Student: The target is a tail fiber assembly protein from Escherichia, possibly just one domain of it. The site is a mostly helical surface of leucines and aromatic residues, with some polar and charged side chains.

The target sequence is: PITEAEKLFRIREAEETKNSLMQVASEHIAPLQDAVDLEIATEEENSLLEAWKKYRVLLNRVDTSTA

The starting binder is this nanobody: EVQLVESGGGLVQPGGSLRLSCAASGRILYLHTSAWFRQAPGQEREFVAGIGPLDDEILYADSVRGRFTNSRDNSKNTLYLQMNSLRAEDTAVYYCAAVLVPPAERRRDENRYDYWGQGTLVTVSS

Co-folded model of the target and the binder:
């Protein structure tokens, strides 16, 4: 069995990973959303925006409290 | 940064089965789009099977649908390809690949994948 210190370290690592990828997703979404808002998005930009938004929604639901 | 290592290749008779593994380090495959590609001698690399991040959609090439099963064991950070009813045309080097988020319609496009393993050889021969 793992120690309480090891459990807390793993939870922190999971939270940091989630937070980092939430930021990455947001950074990809912002310019794609701007292109859509300005009605100049390409077909690929629309598809990628949808893919990143879905990713961010699902990632946000991940529970890291139990690692 | 990320390392992908395939294993499980070998020589098998037509109609046989093999299970390929792709062990990852440095990144969590559950958070990535993952795929298997293969390349036969003298041919272009082709998509075999893929699985989206966060338990998203699983895709197969038409040529392997019903015979191959793509899966991921998140506790082991490992992608598997179970290959049944193998045929001579399945002979190839099989590669594991990963990327964070491609456009959904480009999951079959090898140019959208950032991380690649070195490959494992599968030979289907009498």
């Amino acid at each position: 069995p793992i120690t309480e210190a090891e459990k807390l370290f793993r939870i922190r690592e999971a939270e940091e990973t989630k937070n980092s990828l939430m930021q990455v997703a947001s950074e990809h979404i912002a310019p794609l959303q701007d292109a859509v808002d300005l009605e100049i998005a390409t077909e690929e930009e629309n598809s990628l925006l949808e893919a990143w938004k879905k990713y961010r929604v699902l990632l946000n639901r991940v529970d890291t409290s139990t690692a | 940064e990320v390392q992908l290592v395939e294993s499980g290749g070998g020589l098998v008779q037509p109609g046989g089965s093999l299970r390929l593994s792709c062990a990852a380090s440095g990144r969590i495959l559950y958070l990535h789009t993952s795929a298997w590609f293969r390349q036969a001698p003298g041919q272009e690399r082709e998509f075999v099977a893929g699985i989206g991040p966060l338990d998203d959609e699983i895709l197969y090439a038409d040529s392997v649908r019903g015979r191959f099963t793509n899966s991921r064991d998140n506790s082991k950070n490992t992608l598997y390809l179970q290959m049944n009813s193998l045929r001579a045309e399945d002979t190839a080097v099989y590669y594991c690949a990963a990327v964070l988020v491609p456009p959904a319609e480009r999951r079959r496009d090898e140019n959208r994948y950032d991380y690649w393993g070195q490959g494992t050889l599968v030979t289907v021969s009498s």

Tutor: Every structure and outcome here is computed, so each verdict comes from a prediction rather than an assay. Numbering runs sequentially along each chain, not by an antibody scheme. Each variant is made from, and compared with, the best design so far, called the template.

Student: Binder L31, in CDR1, touches target L21 and makes a backbone hydrogen bond to target Y55. Binder E105, in CDR3, hydrogen-bonds to target S47. Is L31I with E105K harmful or helpful?

Tutor: Very harmful, the prediction suggests. No reliable pose emerges, so contacts cannot explain the loss, and either swap could be responsible.

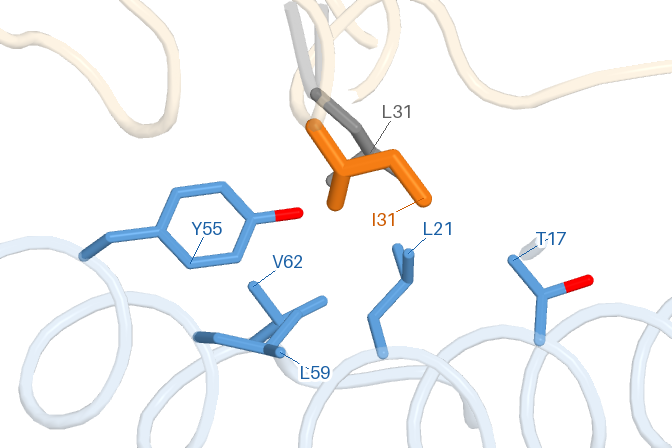
Binder L31I near target L21 and Y55, with the old side chain gray, the new one orange and target residues blue. In every panel, a dashed line is a polar contact in that particular model; a bond that most other predictions lack is treated as absent in the text.

Student: Binder L100, in CDR3, rests against target L21, W52 and Y55. Could L100R weaken the interaction?

Tutor: Yes, it is predicted to weaken it greatly. The binder cannot be placed with confidence, probably because arginine brings a charge into a hydrophobic patch.

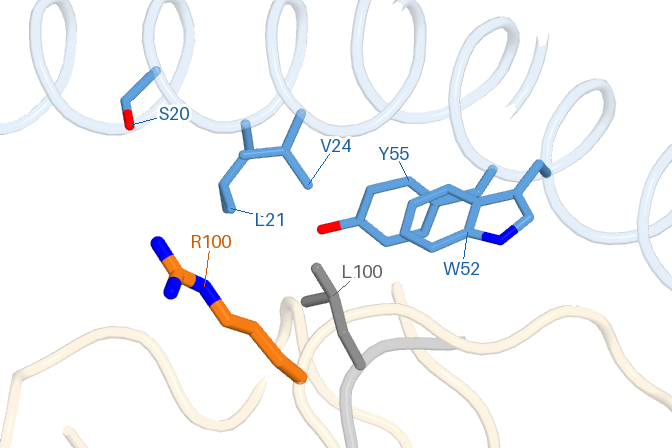
Binder L100R, laid onto the template's pose, near target L21, W52 and Y55.

Student: Binder V101 sits against target A51, W52 and Y55. Say what V101F does to the interaction.

Tutor: It is expected to loosen it severely. Again no dependable pose appears. A phenyl ring may be too big for the space valine fills.

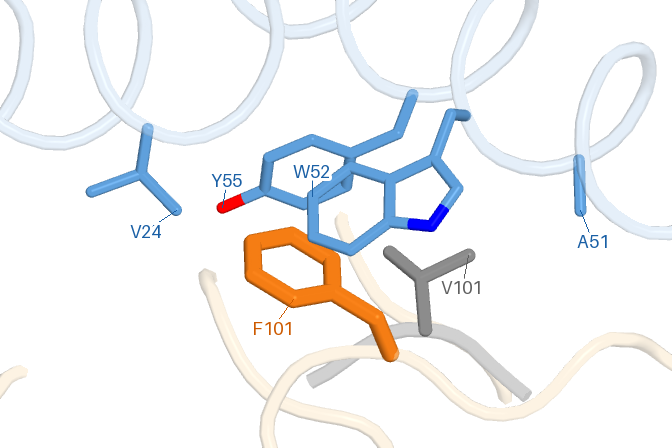
Binder V101F near target A51, W52 and Y55.

Student: Back to binder L31, on target L21 and Y55, and binder E105, on target S47. Is L31Y with E105D harmful or helpful?

Tutor: Helpful, by prediction, and this becomes the template. Binder Y31 keeps leucine's contacts and adds target T17 and L59. Binder D105 only grazes target S47, while binder D56 gains target L58. The ring's wider coverage plausibly helps, though neither swap is isolated.

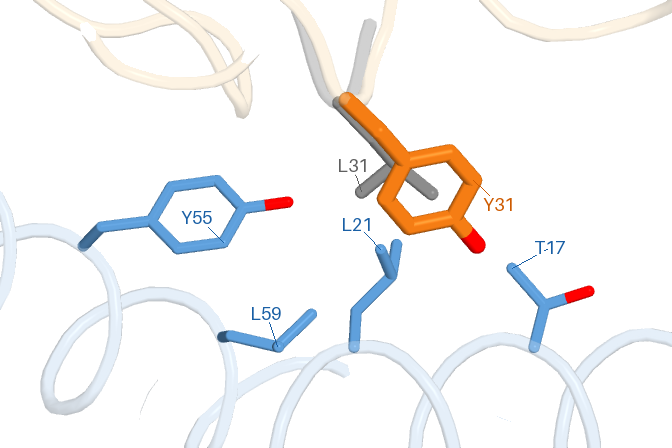
Binder L31Y among target T17, L21, Y55 and L59.

Student: Could L100P, replacing the leucine on target L21, W52 and Y55, weaken the interaction?

Tutor: Yes, a large weakening is predicted. Proline merely brushes target W52. It probably lacks the reach to cover this patch, and may also constrain the loop.

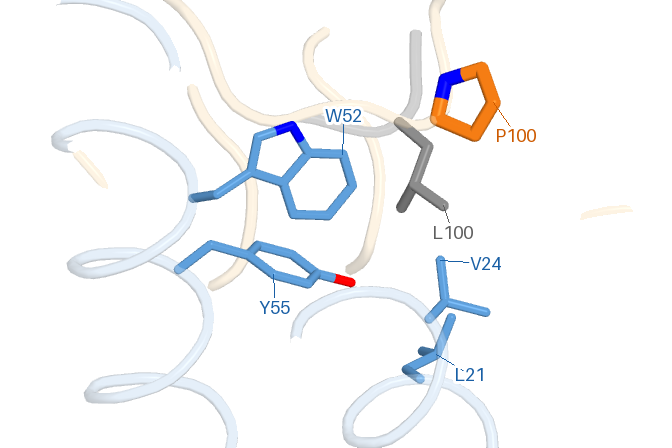
Binder L100P near target L21, W52 and Y55.

Student: In CDR2, binder L54 touches target Y55, L58 and L59. Binder D56 salt-bridges target K54 and touches L58, while binder E57 has no stable partner. In CDR3, binder P103 touches target L48. Say what L54Y, D56Y, E57D and P103R do together.

Tutor: They loosen the modelled interaction sharply. Binder Y54 adds target V62, binder Y56 trades its salt bridge for a hydrogen bond and packing, and binder D57 stays free. Binder R103 adds a salt bridge to target E44. These contacts don't readily explain the loss, though two new rings may crowd CDR2.

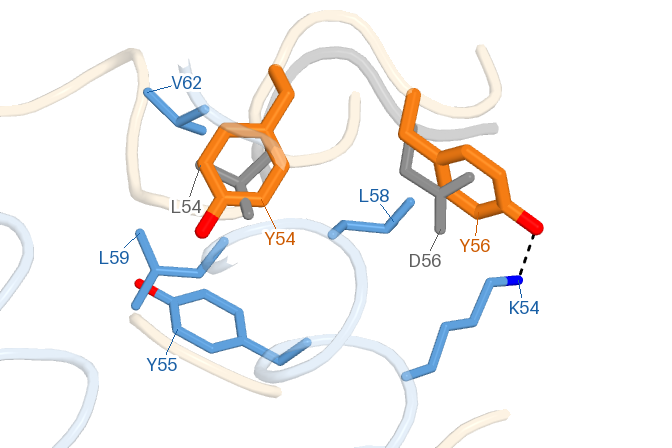
Binder L54Y and D56Y near target K54, Y55, L58 and V62.

Student: Is L100W, putting a bigger hydrophobe where leucine meets target L21, W52 and Y55, harmful or helpful?

Tutor: Harmful, as computed. Tryptophan touches target L21 and V24 but loses both aromatic partners, so shape seems to matter alongside hydrophobicity.

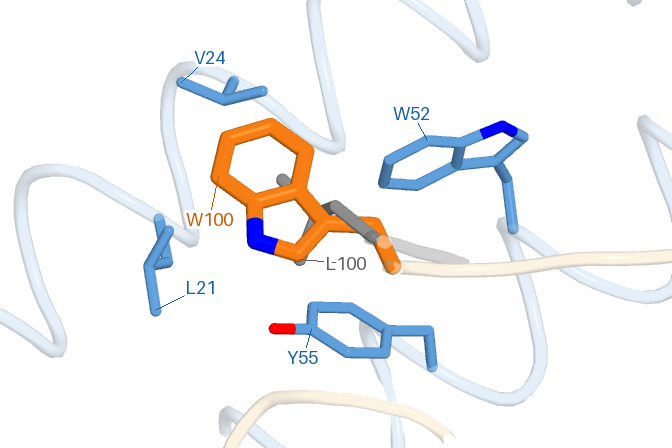
Binder L100W near target L21, V24, W52 and Y55.

Student: Binder Y31 contacts target T17, L21, Y55 and L59, and binder V101 contacts target A51, W52 and Y55. Binder P103 touches target L48, and binder R112 salt-bridges target E44. Could Y31W, V101R, P103L and R112T weaken the interaction?

Tutor: Yes, they are expected to. Binder W31 adds target A14 and K18, and binder A104 gains target S47. But binder R101 retains only target W52, and binder L103 and T112 have no lasting contacts. The CDR3 losses may outweigh the gains.

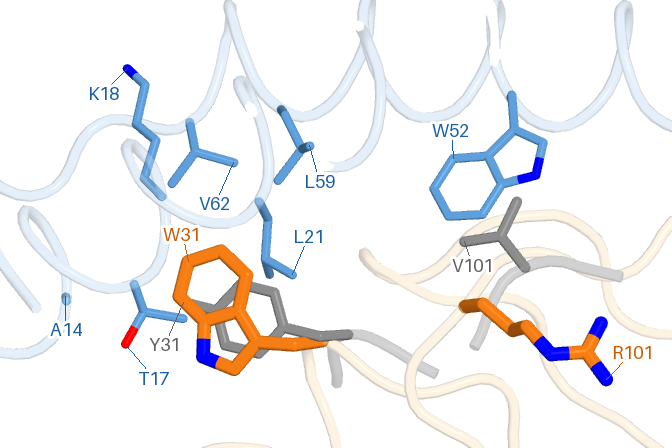
Binder Y31W and V101R with target A14, T17, K18, L21 and W52.

Student: Binder P53, in CDR2, leans on target Y55. Say what P53A does to the interaction.

Tutor: It tightens the predicted interaction and joins the template. Alanine touches the same tyrosine, so contacts don't explain the gain. Perhaps the loop settles more easily without proline's rigid ring.

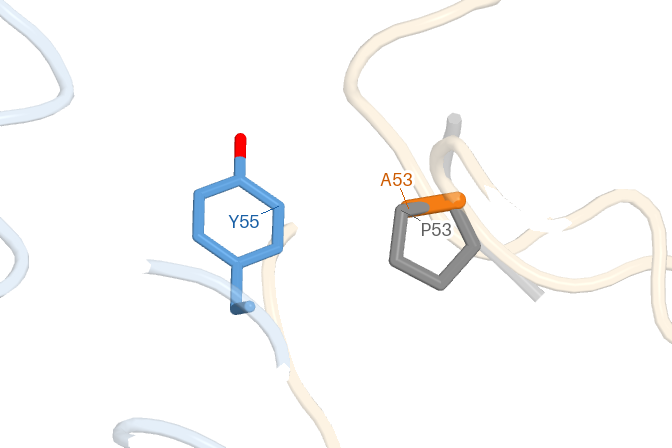
Binder P53A beside target Y55.

Student: In CDR1, binder I28 has no stable target contact, and binder Y30 grazes target V62. Is I28P with Y30R harmful or helpful?

Tutor: Neither, by prediction, so the template stays. Binder P28 remains free and R30 still grazes target V62, which may be why little changes. Elsewhere, binder R27 gains target L21, binder D55 gains target K54, and binder L100 loses target Y55.

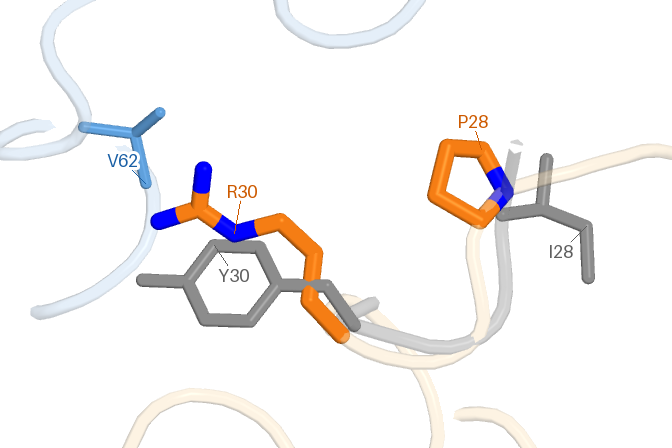
Binder Y30R and I28P with target V62.

Student: Binder L54 lies against target Y55, L58 and L59, while binder P102 skims target L48 and A51. Could L54A with P102V weaken the interaction?

Tutor: Yes, weaker binding is predicted. Binder A54 only brushes target L58 and binder V102 skims target A51, although binder P103 gains target S47. Losing leucine's hydrophobic packing is the likelier cause, but the swaps come together.

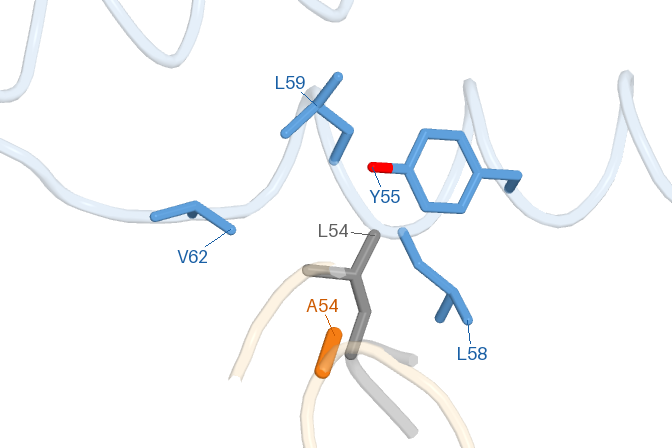
Binder L54A near target Y55, L58 and L59.

Student: Binder I28 and T33 lack stable target contacts, binder Y30 grazes target V62, and binder P102 skims target L48 and A51. Say what I28P, Y30V, T33V and P102V do.

Tutor: They tighten the computed interaction, and all four enter the template. Binder P28 brushes target T17, binder V102 skims target A51, and binder V30 and V33 have no steady partners. Binder R27 gains target L21, binder P103 gains target S47, and binder L100 loses target Y55. The new residues touch too little to explain the gain directly, but they may reshape the loops.

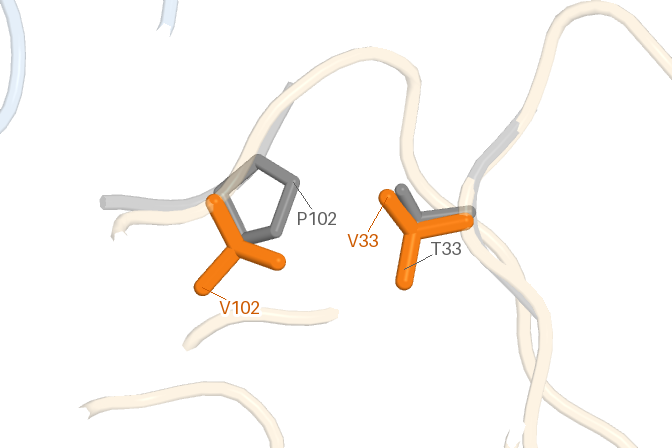
Binder P102V and T33V, with no target residue close enough to draw.

Student: Binder R112 forms a salt bridge with target E44. Is R112L harmful or helpful?

Tutor: Neither, the prediction suggests, and the template keeps arginine. Leucine finds no lasting contact. The bridge seems dispensable, perhaps because water satisfies those charges nearly as well.

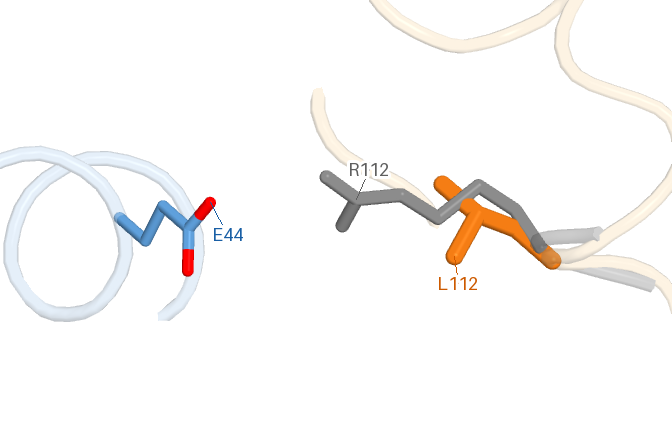
Binder R112L with target E44.

Student: Binder Y31 covers target T17, L21 and L59, with its backbone bonded to target Y55. Could Y31F weaken the interaction?

Tutor: Yes, it is predicted to. Phenylalanine keeps all those contacts, so they don't explain it. The hydroxyl seems to matter, possibly by giving the ring a polar tip where it meets water.

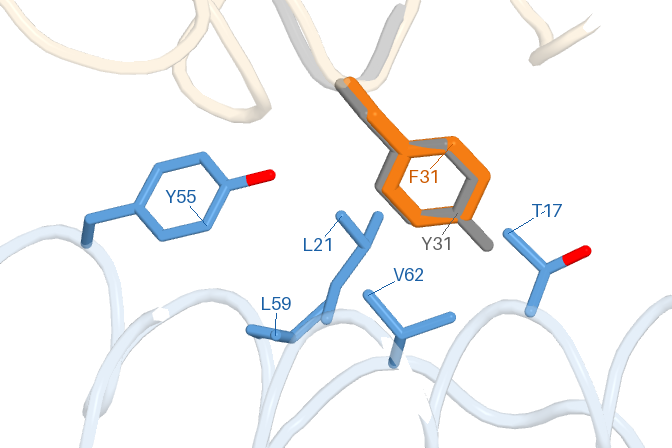
Binder Y31F among target T17, L21, Y55 and L59.

Student: Binder V101 touches target A51, W52 and Y55, and binder R112 pairs with target E44. Say what V101I with R112Y does.

Tutor: It loosens the modelled interaction, and the pose changes. Binder I101 now meets target T17, K18, L21 and V62, while binder Y112 touches target R10 and hydrogen-bonds to E13. Since arginine seems dispensable, isoleucine's extra bulk is a suspect, though tyrosine could also favor the move.

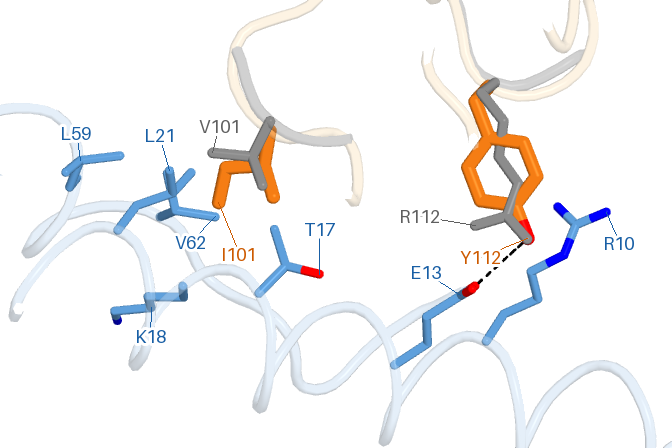
Binder V101I and R112Y near target R10, E13, T17 and L21, with the old binder laid onto the new pose.

Student: Binder Y31 contacts target T17, L21, Y55 and L59, and binder A53 touches target Y55. Binder L100 meets target L21 and W52, and binder P103 meets target S47 and L48. Are Y31L, A53T, L100P and P103E harmful or helpful?

Tutor: Very harmful, as computed. In an altered pose, binder L31 touches target W52 and Y55, and binder T53 touches target Y55 and makes a backbone hydrogen bond to it. Binder P100 and E103 hold nothing steadily. L100P, damaging alone, probably contributes.

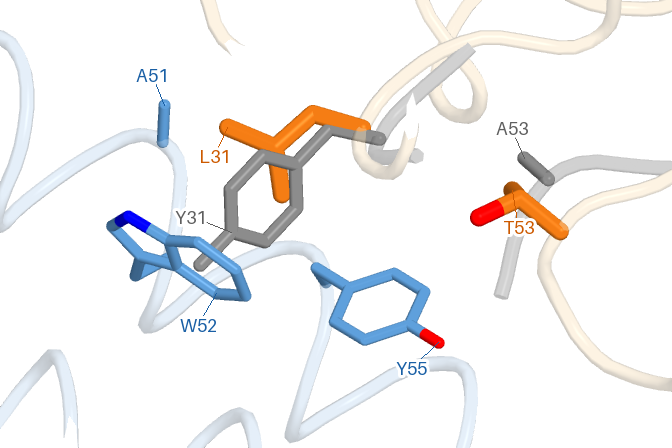
Binder Y31L and A53T near target A51, W52 and Y55, with the old binder laid onto the new pose.

Student: Binder R27 rests on target L21, and binder L54 on target Y55, L58 and L59. Could R27K with L54H weaken the interaction?

Tutor: Yes, a steep drop is predicted. Binder K27 disengages, and H54 keeps only target L58. Binder D55 loses the template's contacts with target K54 and L58, although binder D56 takes over its salt bridge and binder L100 regains target Y55. Histidine may be too polar for this patch, but lysine could share the blame.

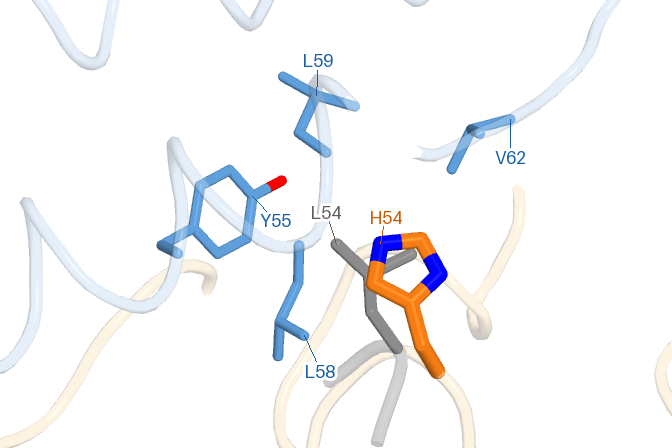
Binder L54H near target Y55, L58 and L59.

Student: Say what L54R alone does, replacing that leucine on target Y55, L58 and L59.

Tutor: It greatly loosens the predicted interaction. Arginine only grazes target V62. Binder A53 loses target Y55, and binder D55 loses target K54 and L58. A charge on this hydrophobic surface seems to dislodge its loop neighbors too.

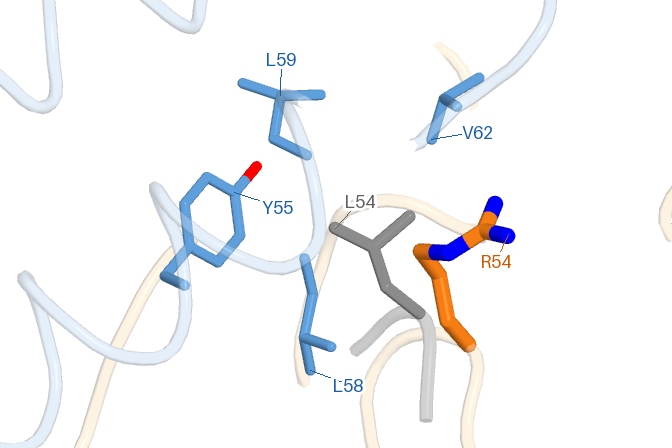
Binder L54R near target Y55, L58, L59 and V62.

Student: Binder R27 touches target L21, and binder L54 covers target Y55, L58 and L59. Binder D55 salt-bridges target K54 and touches L58, and binder L100 meets target L21 and W52. Are R27Y, L54W, D55E and L100D harmful or helpful?

Tutor: Very harmful, by prediction. Binder W54 adds target V62 and binder P103 gains target A51, but binder Y27 and E55 disengage. Binder D100 only skims target V24, W52 and Y55. Its charge is a plausible culprit, as with L100R, though no swap is isolated.

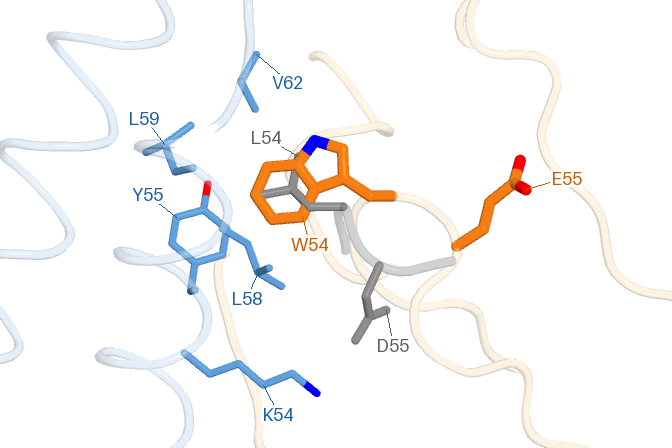
Binder L54W and D55E near target K54, Y55, L58 and V62.

Student: Which design comes out best overall?

Tutor: The current template, carrying I28P, Y30V, L31Y, T33V, P53A, P102V and E105D. It is predicted to bind far better than the start, with a confidently modelled interface.

Its sequence is: EVQLVESGGGLVQPGGSLRLSCAASGRPLVYHVSAWFRQAPGQEREFVAGIGALDDEILYADSVRGRFTNSRDNSKNTLYLQMNSLRAEDTAVYYCAAVLVVPADRRRDENRYDYWGQGTLVTVSS

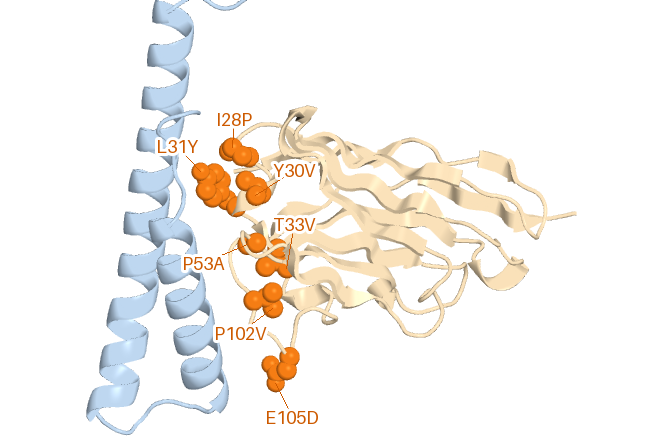
The final complex, with the target pale blue, the binder pale orange and side chains that differ from the start as orange spheres.

Student: What does this target want from a binder?

Tutor: The predictions favor closely fitting aliphatic side chains at the center: binder L54 on target Y55, L58 and L59, binder L100 on target L21 and W52, and binder V101 on target A51, W52 and Y55. At binder position 31 they prefer tyrosine, even over phenylalanine, covering target T17, L21 and L59 with a backbone bond to Y55. At binder position 53, alanine beats proline.

Around that core, binder R27 touches target L21, binder P103 touches target S47 and L48, and the acidic binder D55 and E57 pair with target K54, though their individual worth is untested. The bridge from binder R112 to target E44 appears optional.

The predictions disfavor charge at binder positions 54 and 100, proline or tryptophan at 100, and extra bulk at 101. Reaching more target residues does not by itself make a better design.